Q: The target is the ribosomal silencing factor RsfS from the PVC group of bacteria, with this sequence: MNDSNEKILNVIAQAIFDKKGSNILALDVRDVSTLTDYFVIAEGTVDRHVTSIASTILDAVKPLGLTPLHVEGKDGEWVIIDFGDILIHLFVPELREKYALESLFGKARIVDLVIDSSRKIPG

The starting binder is this nanobody: EVQLLESGGGEVQPGGSLRLSCAASGFSFRIFDMHWYRQAPGKQREWVSTIDFVGGTDYAESVKGRFTISRDNAKNTLYLQMSSLRAEDTAVYYCARSFYGLSRINVWGQGTLVTVKP

Structure prediction before any mutation:
């Protein structure tokens, strides 16, 4: 992972954590897929929590000059944020279990995310 | 809003050719598997062809060798090139999408009519 994407992934993970999102997973898929470079998968408890986390991510990356190519599911239980090189999936827990997107990339390297838990109440 | 809009249907003689297009909007086209289905008058909707998110293709036996599915991710467009058309190819053709790696259709287009006149 290059330094630019590492910083972006950590900002994304921090935004999810700060909004009390859970089960945050980042996968480096460059060696196993041409779809994108990185997957981020996380959970909110209900649809409004999921959409709130999505908004927090978008706000957090905007100062880095990053805007999404597209956001799908803005008012639902599954939100997809496509930044091109980074693809983010936010789920309520039932749908994360149902679709199990992590299993599509069983050989992908798990990215070690850096989250500062001292600045916000942990989720 | 997620939309699929088919075009290119029309009337054609047996042995003729048509190219169908499906304009996709409101979503990241490149990350979905895309499909063509068709429904002939009085029959159930049937699968025609699939192109997955990496460009792999598959076809129903009834159209193999005559139809070619393709996609242009830069234009958010799915295509079906139909050749050697037969009367039994007369149907409403539907564009459909599924999430990558999954086969369940989650969005359908409105359809475009193809008529092959005897």
């Amino acid at each position: 992972m290059n330094d630019s994407n590492e910083k972006i992934l950590n900002v994304i993970a921090q935004a999810i954590f700060d909004k009390k999102g859970s089960n945050i997973l980042a996968l480096d898929v460059r060696d196993v897929s041409t779809l994108t470079d990185y997957f981020v998968i996380a959970e909110g408890t209900v649809d409004r929590h999921v959409t709130s986390i999505a908004s927090t991510i978008l706000d957090a990356v905007k100062p880095l000059g990053l805007t999404p190519l597209h956001v799908e599911g803005k008012d639902g239980e599954w939100v997809i944020i496509d930044f091109g090189d980074i693809l983010i999936h936010l789920f309520v827990p039932e749908l994360r279990e149902k679709y199990a997107l992590e299993s599509l990339f069983g050989k992908a390297r798990i990215v070690d995310l850096v989250i500062d838990s001292s600045r916000k109440i942990p989720g | 809003e997620v939309q699929l809009l088919e075009s290119g249907g029309g009337e054609v003689q047996p042995g003729g050719s048509l190219r169908l297009s499906c304009a996709a909007s409101g979503f990241s086209f490149r990350i979905f598997d895309m499909h063509w289905y068709r429904q002939a008058p009085g029959k159930q909707r049937e699968w025609v062809s699939t192109i997955d998110f990496v460009g792999g293709t598959d076809y129903a036996e009834s159209v193999k060798g005559r139809f070619t599915i393709s996609r242009d991710n830069a234009k958010n467009t799915l295509y079906l090139q139909m050749s050697s058309l037969r009367a039994e190819d007369t149907a409403v053709y539907y564009c459909a999408r599924s999430f990558y790696g999954l086969s369940r259709i989650n969005v359908w287009g409105q359809g475009t009519l193809v008529t092959v006149k005897p």

Where is the site?

A: It spans target strand residues including F39, H70, E72, W78, D82 and H89, helix residues K98, Y99, L101 and L104, and loop residues such as L35 and F105. Numbering is sequential along each chain and follows no antibody scheme. All structures and outcomes here are computed, not measured.

Q: With the starting nanobody as the baseline, what does F32K in CDR1 do?

A: It ranks worse. Binder F32 only grazes target E72, yet with lysine there is no reliable pose. That faint contact does not explain the drop.

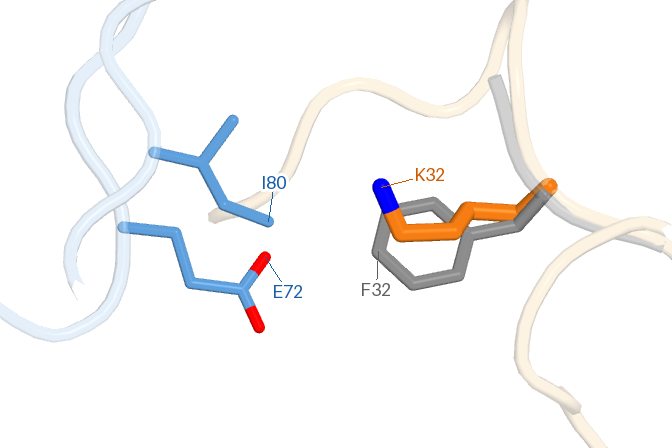
F32K overlaid on the baseline pose near target E72 and I80, with the old side chain gray, the new one orange and target residues blue. The close-ups each come from a single predicted structure, whose polar contacts are dashed; only those that persist from model to model count as bonds in the text.

Q: What about Y100I, in CDR3?

A: This also ranks worse. The tyrosine rests against target L35, F39, L104 and F105 and hydrogen-bonds to H89, while the variant cannot be placed confidently. Isoleucine is hydrophobic too, but probably lacks the reach, and it has no hydroxyl.

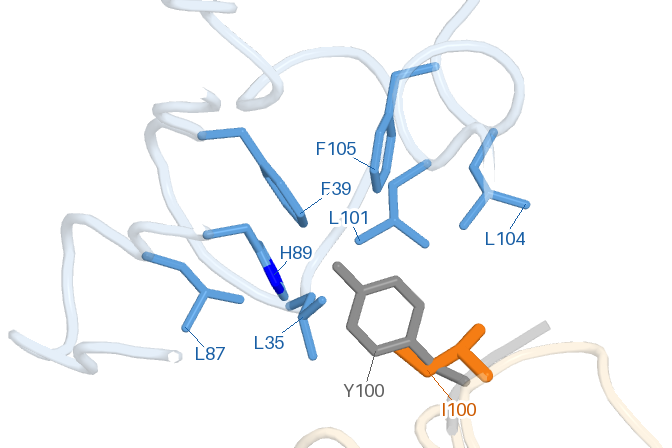
Y100I overlaid on the baseline pose among target L35, F39, H89, L104 and F105.

Q: How does R30V/I31M fare in CDR1?

A: The pair ranks worse. Binder R30 forms a salt bridge with target D82 and a hydrogen bond to the G84 backbone, while binder I31 lies against target L35 and L87. The variant's pose is uncertain. Losing the charge may matter, but either edit could be responsible.

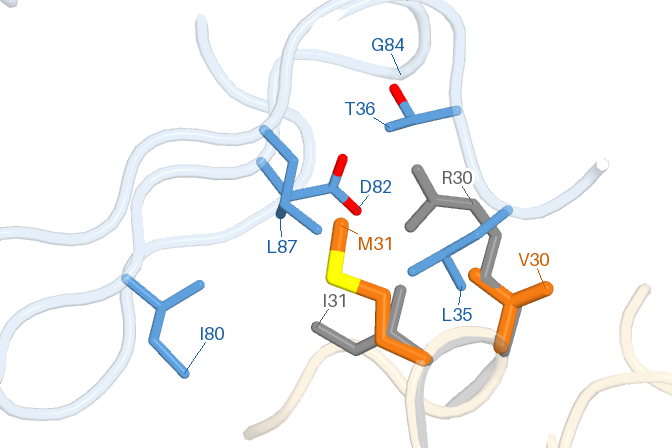
R30V/I31M overlaid on the baseline pose near target L35, D82, G84 and L87.

Q: And F53V, in CDR2?

A: It ranks better and becomes the baseline. Both the ring and the smaller valine sit against target L35, so the contacts leave the gain unexplained.

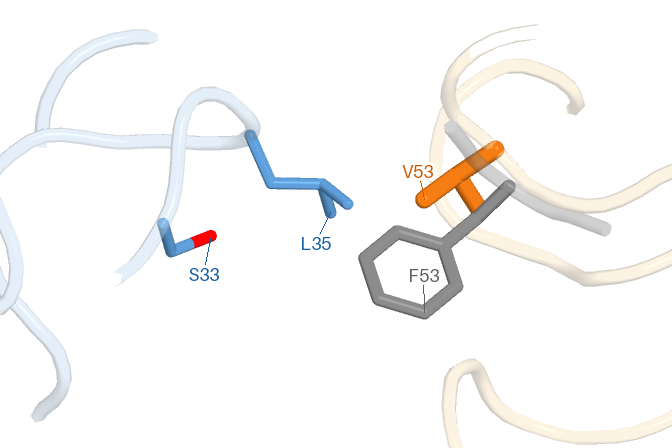
F53V beside target S33 and L35.

Q: What happens with L102S in CDR3?

A: The design ranks worse, so leucine stays. It touches target Y99 and L101, whereas the small, polar serine only brushes Y99. Binder R30 also loses a hydrogen bond to the target L35 backbone. Either loss may contribute in this setting.

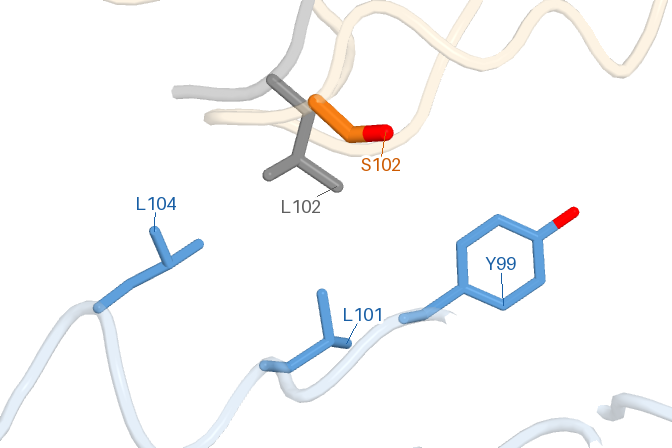
L102S near target Y99, L101 and L104.

Q: How does the round with R97N, also in CDR3, turn out?

A: It ranks far worse. Binder R97 makes a salt bridge with target E72, and no dependable pose emerges with asparagine. A short, neutral side chain presumably cannot replace that pairing.

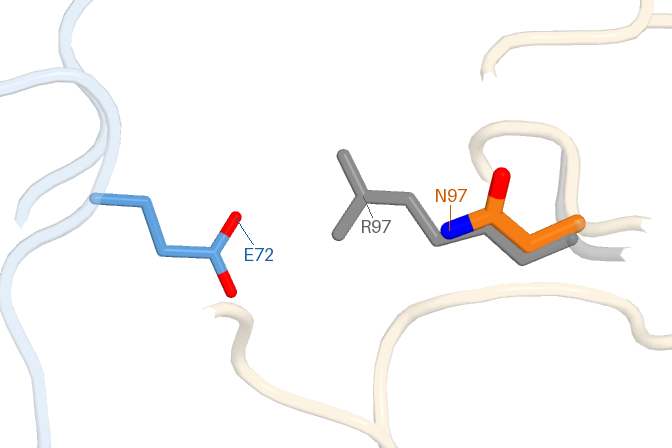
R97N beside target E72.

Q: What about F99I/L102S in the same loop?

A: Together they rank better, and both are carried forward. In the baseline, binder F99 touches target H89 and L101; isoleucine keeps those and adds target W78 and Y99. Binder S102 gives up leucine's contacts with target Y99 and L101 and finds no lasting partner. Since L102S alone ranks worse, F99I probably supplies the gain, perhaps because its branched shape fits more snugly.

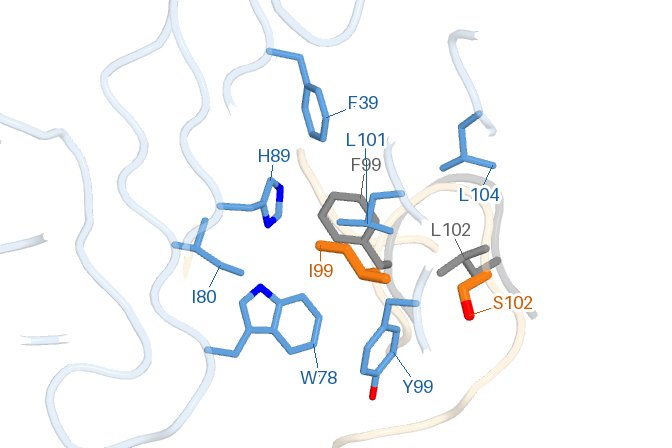
F99I/L102S among target W78, H89, Y99 and L101.

Q: And N106D, at the end of CDR3?

A: It ranks better and joins the baseline. The asparagine lightly touches target W78, while the aspartate sits near target E72, another negative charge. Binder I31 also loses contact with target L35. These changes do not account for the improvement.

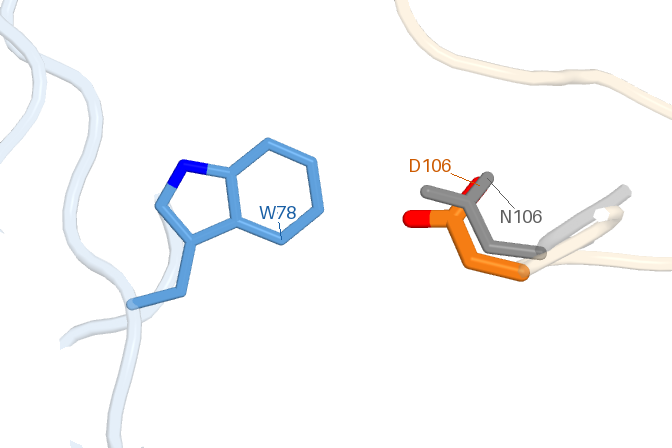
N106D beside target W78.

Q: What does S28D/Y100E do, across CDR1 and CDR3?

A: That variant ranks far worse. In the baseline, binder S28 hydrogen-bonds to target D82, and binder Y100 meets target L35, L104, F105 and H89. The variant has no trustworthy pose. One new carboxylate would face an acid and the other a hydrophobic patch, so both are plausible causes.

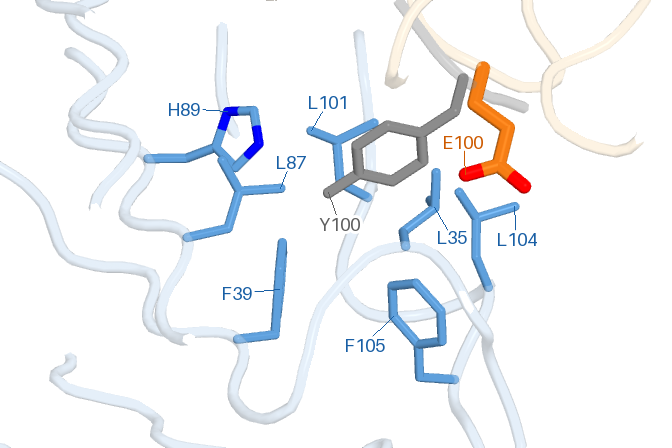
Y100E overlaid on the baseline pose among target L35, F39, H89, L104 and F105.

Q: How about G26D/R104I, in those same two loops?

A: This ranks better, giving a new baseline. Binder G26 skims target H70, and aspartate skims H70 and E72. Binder R104 lies against target K98 and Y99, with its positive charge near the lysine's; isoleucine keeps both contacts without the charge. Relief of repulsion is a reasonable guess, though neither edit is tested alone.

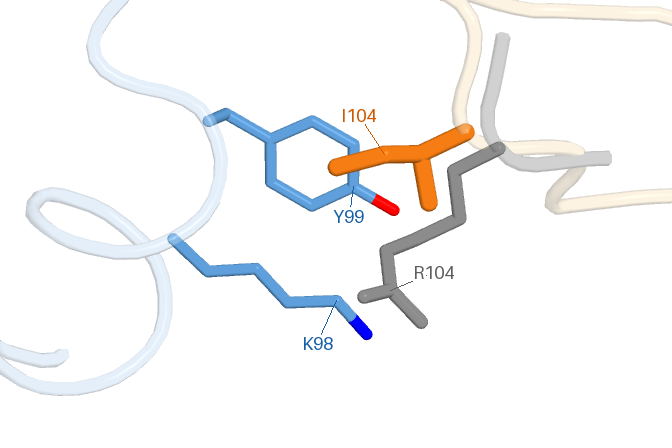
R104I beside target K98 and Y99.

Q: What is the result of R97K in CDR3?

A: It ranks far worse. Arginine pairs with target E72, and the lysine variant cannot be placed reliably despite keeping the charge. Taken with R97N, this suggests that arginine's reach or its forked hydrogen-bonding group is needed.

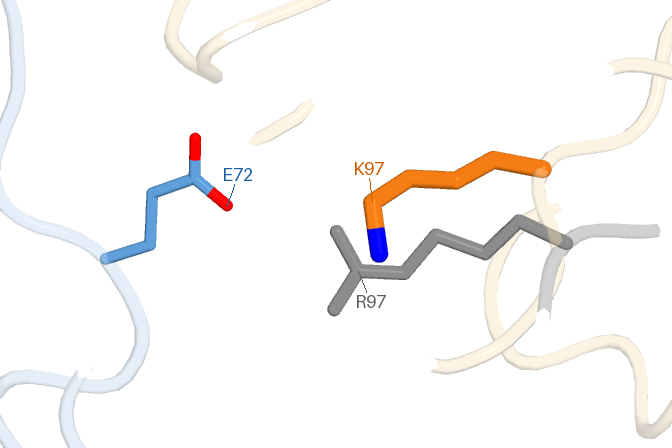
R97K beside target E72.

Q: And G101L/I104T, further along CDR3?

A: The result ranks far worse. Leucine turns glycine's glancing contact with target L104 into a full one, but binder Y100 loses its contact with that residue. Binder T104 keeps target Y99 and loses K98, while binder E1 gains a salt bridge with target K74. Leucine may crowd the binder's tyrosine, or threonine may cover too little surface; this round cannot separate the two.

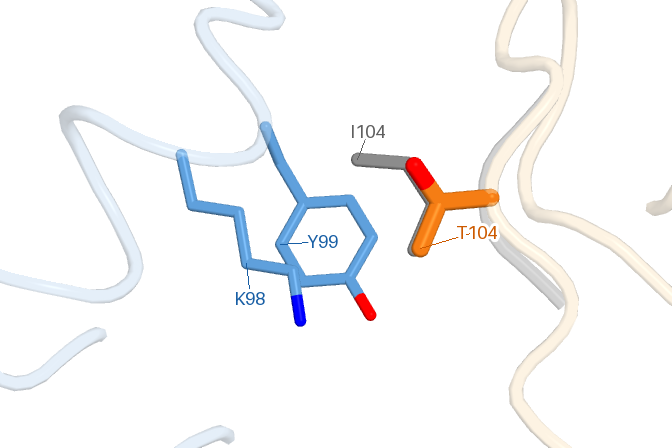
I104T beside target K98 and Y99.

Q: Back in CDR1, what does F27K do?

A: It ranks far worse too. Binder F27 only brushes target H70 and E72, yet lysine leaves the pose uncertain. The contacts do not explain this, though the ring may support the loop's shape.

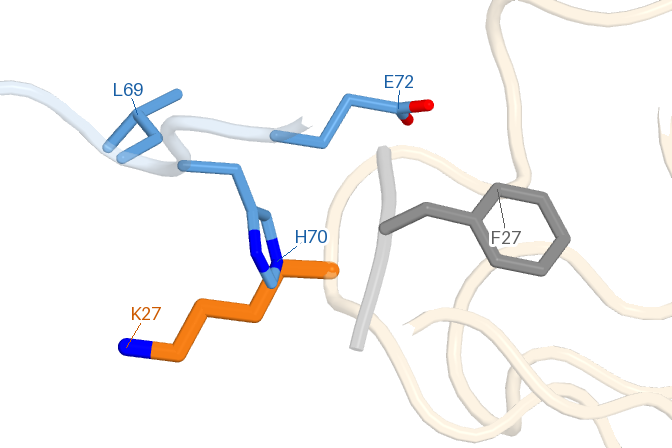
F27K overlaid on the baseline pose near target L69, H70 and E72.

Q: Where does Y100N in CDR3 rank?

A: Far worse. Tyrosine's contacts with target L35, F39, L104, F105 and H89 give way to a hydrogen bond between the backbones of binder N100 and target G73. The nanobody shifts, and binder S28, I99 and I104 lose their packing against target D82, H89 and K98, respectively. The tyrosine appears to anchor the whole arrangement.

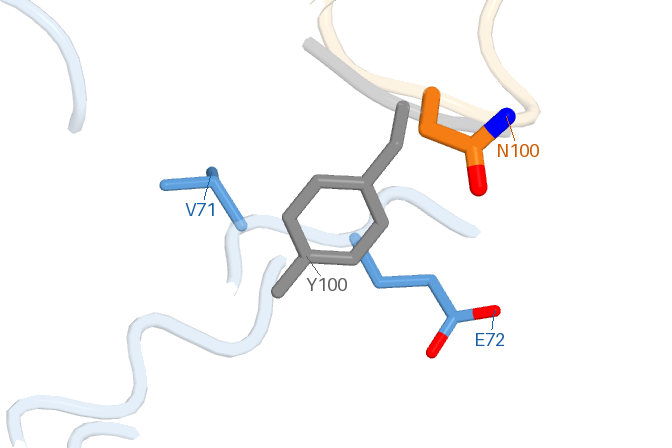
Y100N near target V71 and E72, with the baseline binder overlaid on the new pose.

Q: What about S102I, nearby?

A: It ranks about the same, so serine stays. Where serine grazes target Y99, isoleucine lies against Y99, L101 and L104, and binder S28 gains contact with target H70. The extra packing brings no clear predicted benefit here.

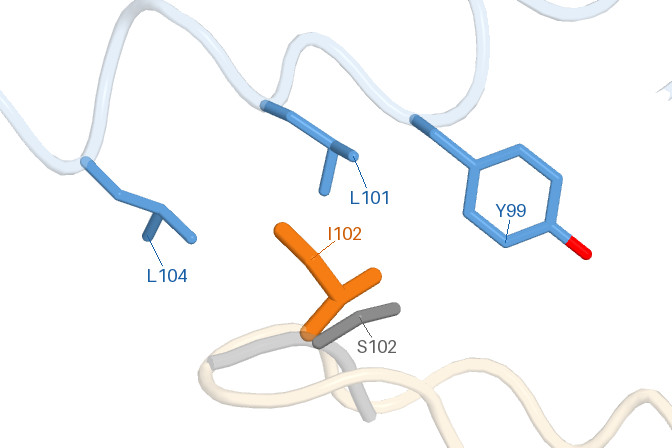
S102I near target Y99, L101 and L104.

Q: And S28L in CDR1?

A: That ranks worse. Leucine touches target H70 and D82 but lacks serine's hydrogen bond to D82. A small hydrogen-bond donor probably suits this acid better.

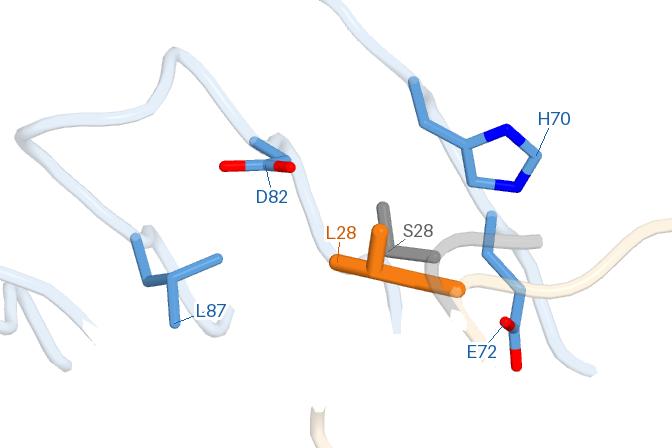
S28L near target H70, E72, D82 and L87.

Q: Which design is best overall?

A: The one carrying G26D/F53V/F99I/L102S/R104I/N106D, which ranks far better than the start and has a confidently predicted interface. Its sequence is: EVQLLESGGGEVQPGGSLRLSCAASDFSFRIFDMHWYRQAPGKQREWVSTIDVVGGTDYAESVKGRFTISRDNAKNTLYLQMSSLRAEDTAVYYCARSIYGSSIIDVWGQGTLVTVKP

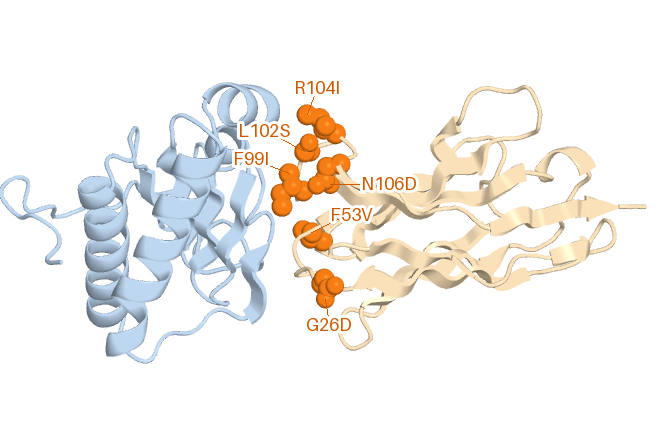
The final complex, with the target pale blue, the binder pale orange and side chains that differ from the start as orange spheres.

Q: What does this target want from a binder?

A: The predictions favor a hydrophobic center flanked by polar pairings. Binder Y100 offers a ring to target L35, F39, L104 and F105 and a hydrogen bond to H89. Around it, branched hydrophobic side chains suit binder positions 31, 53, 99 and probably 104. The target's acids call for specific partners: binder R97 for E72, and binder S28 and probably R30 for D82.

The predictions disfavor replacing binder Y100, exchanging binder R97 even for lysine, putting leucine at binder position 28, or swapping binder F27 or F32 for lysine, however light their contacts look. Added contact alone, as at binder position 102, does not ensure a better rank.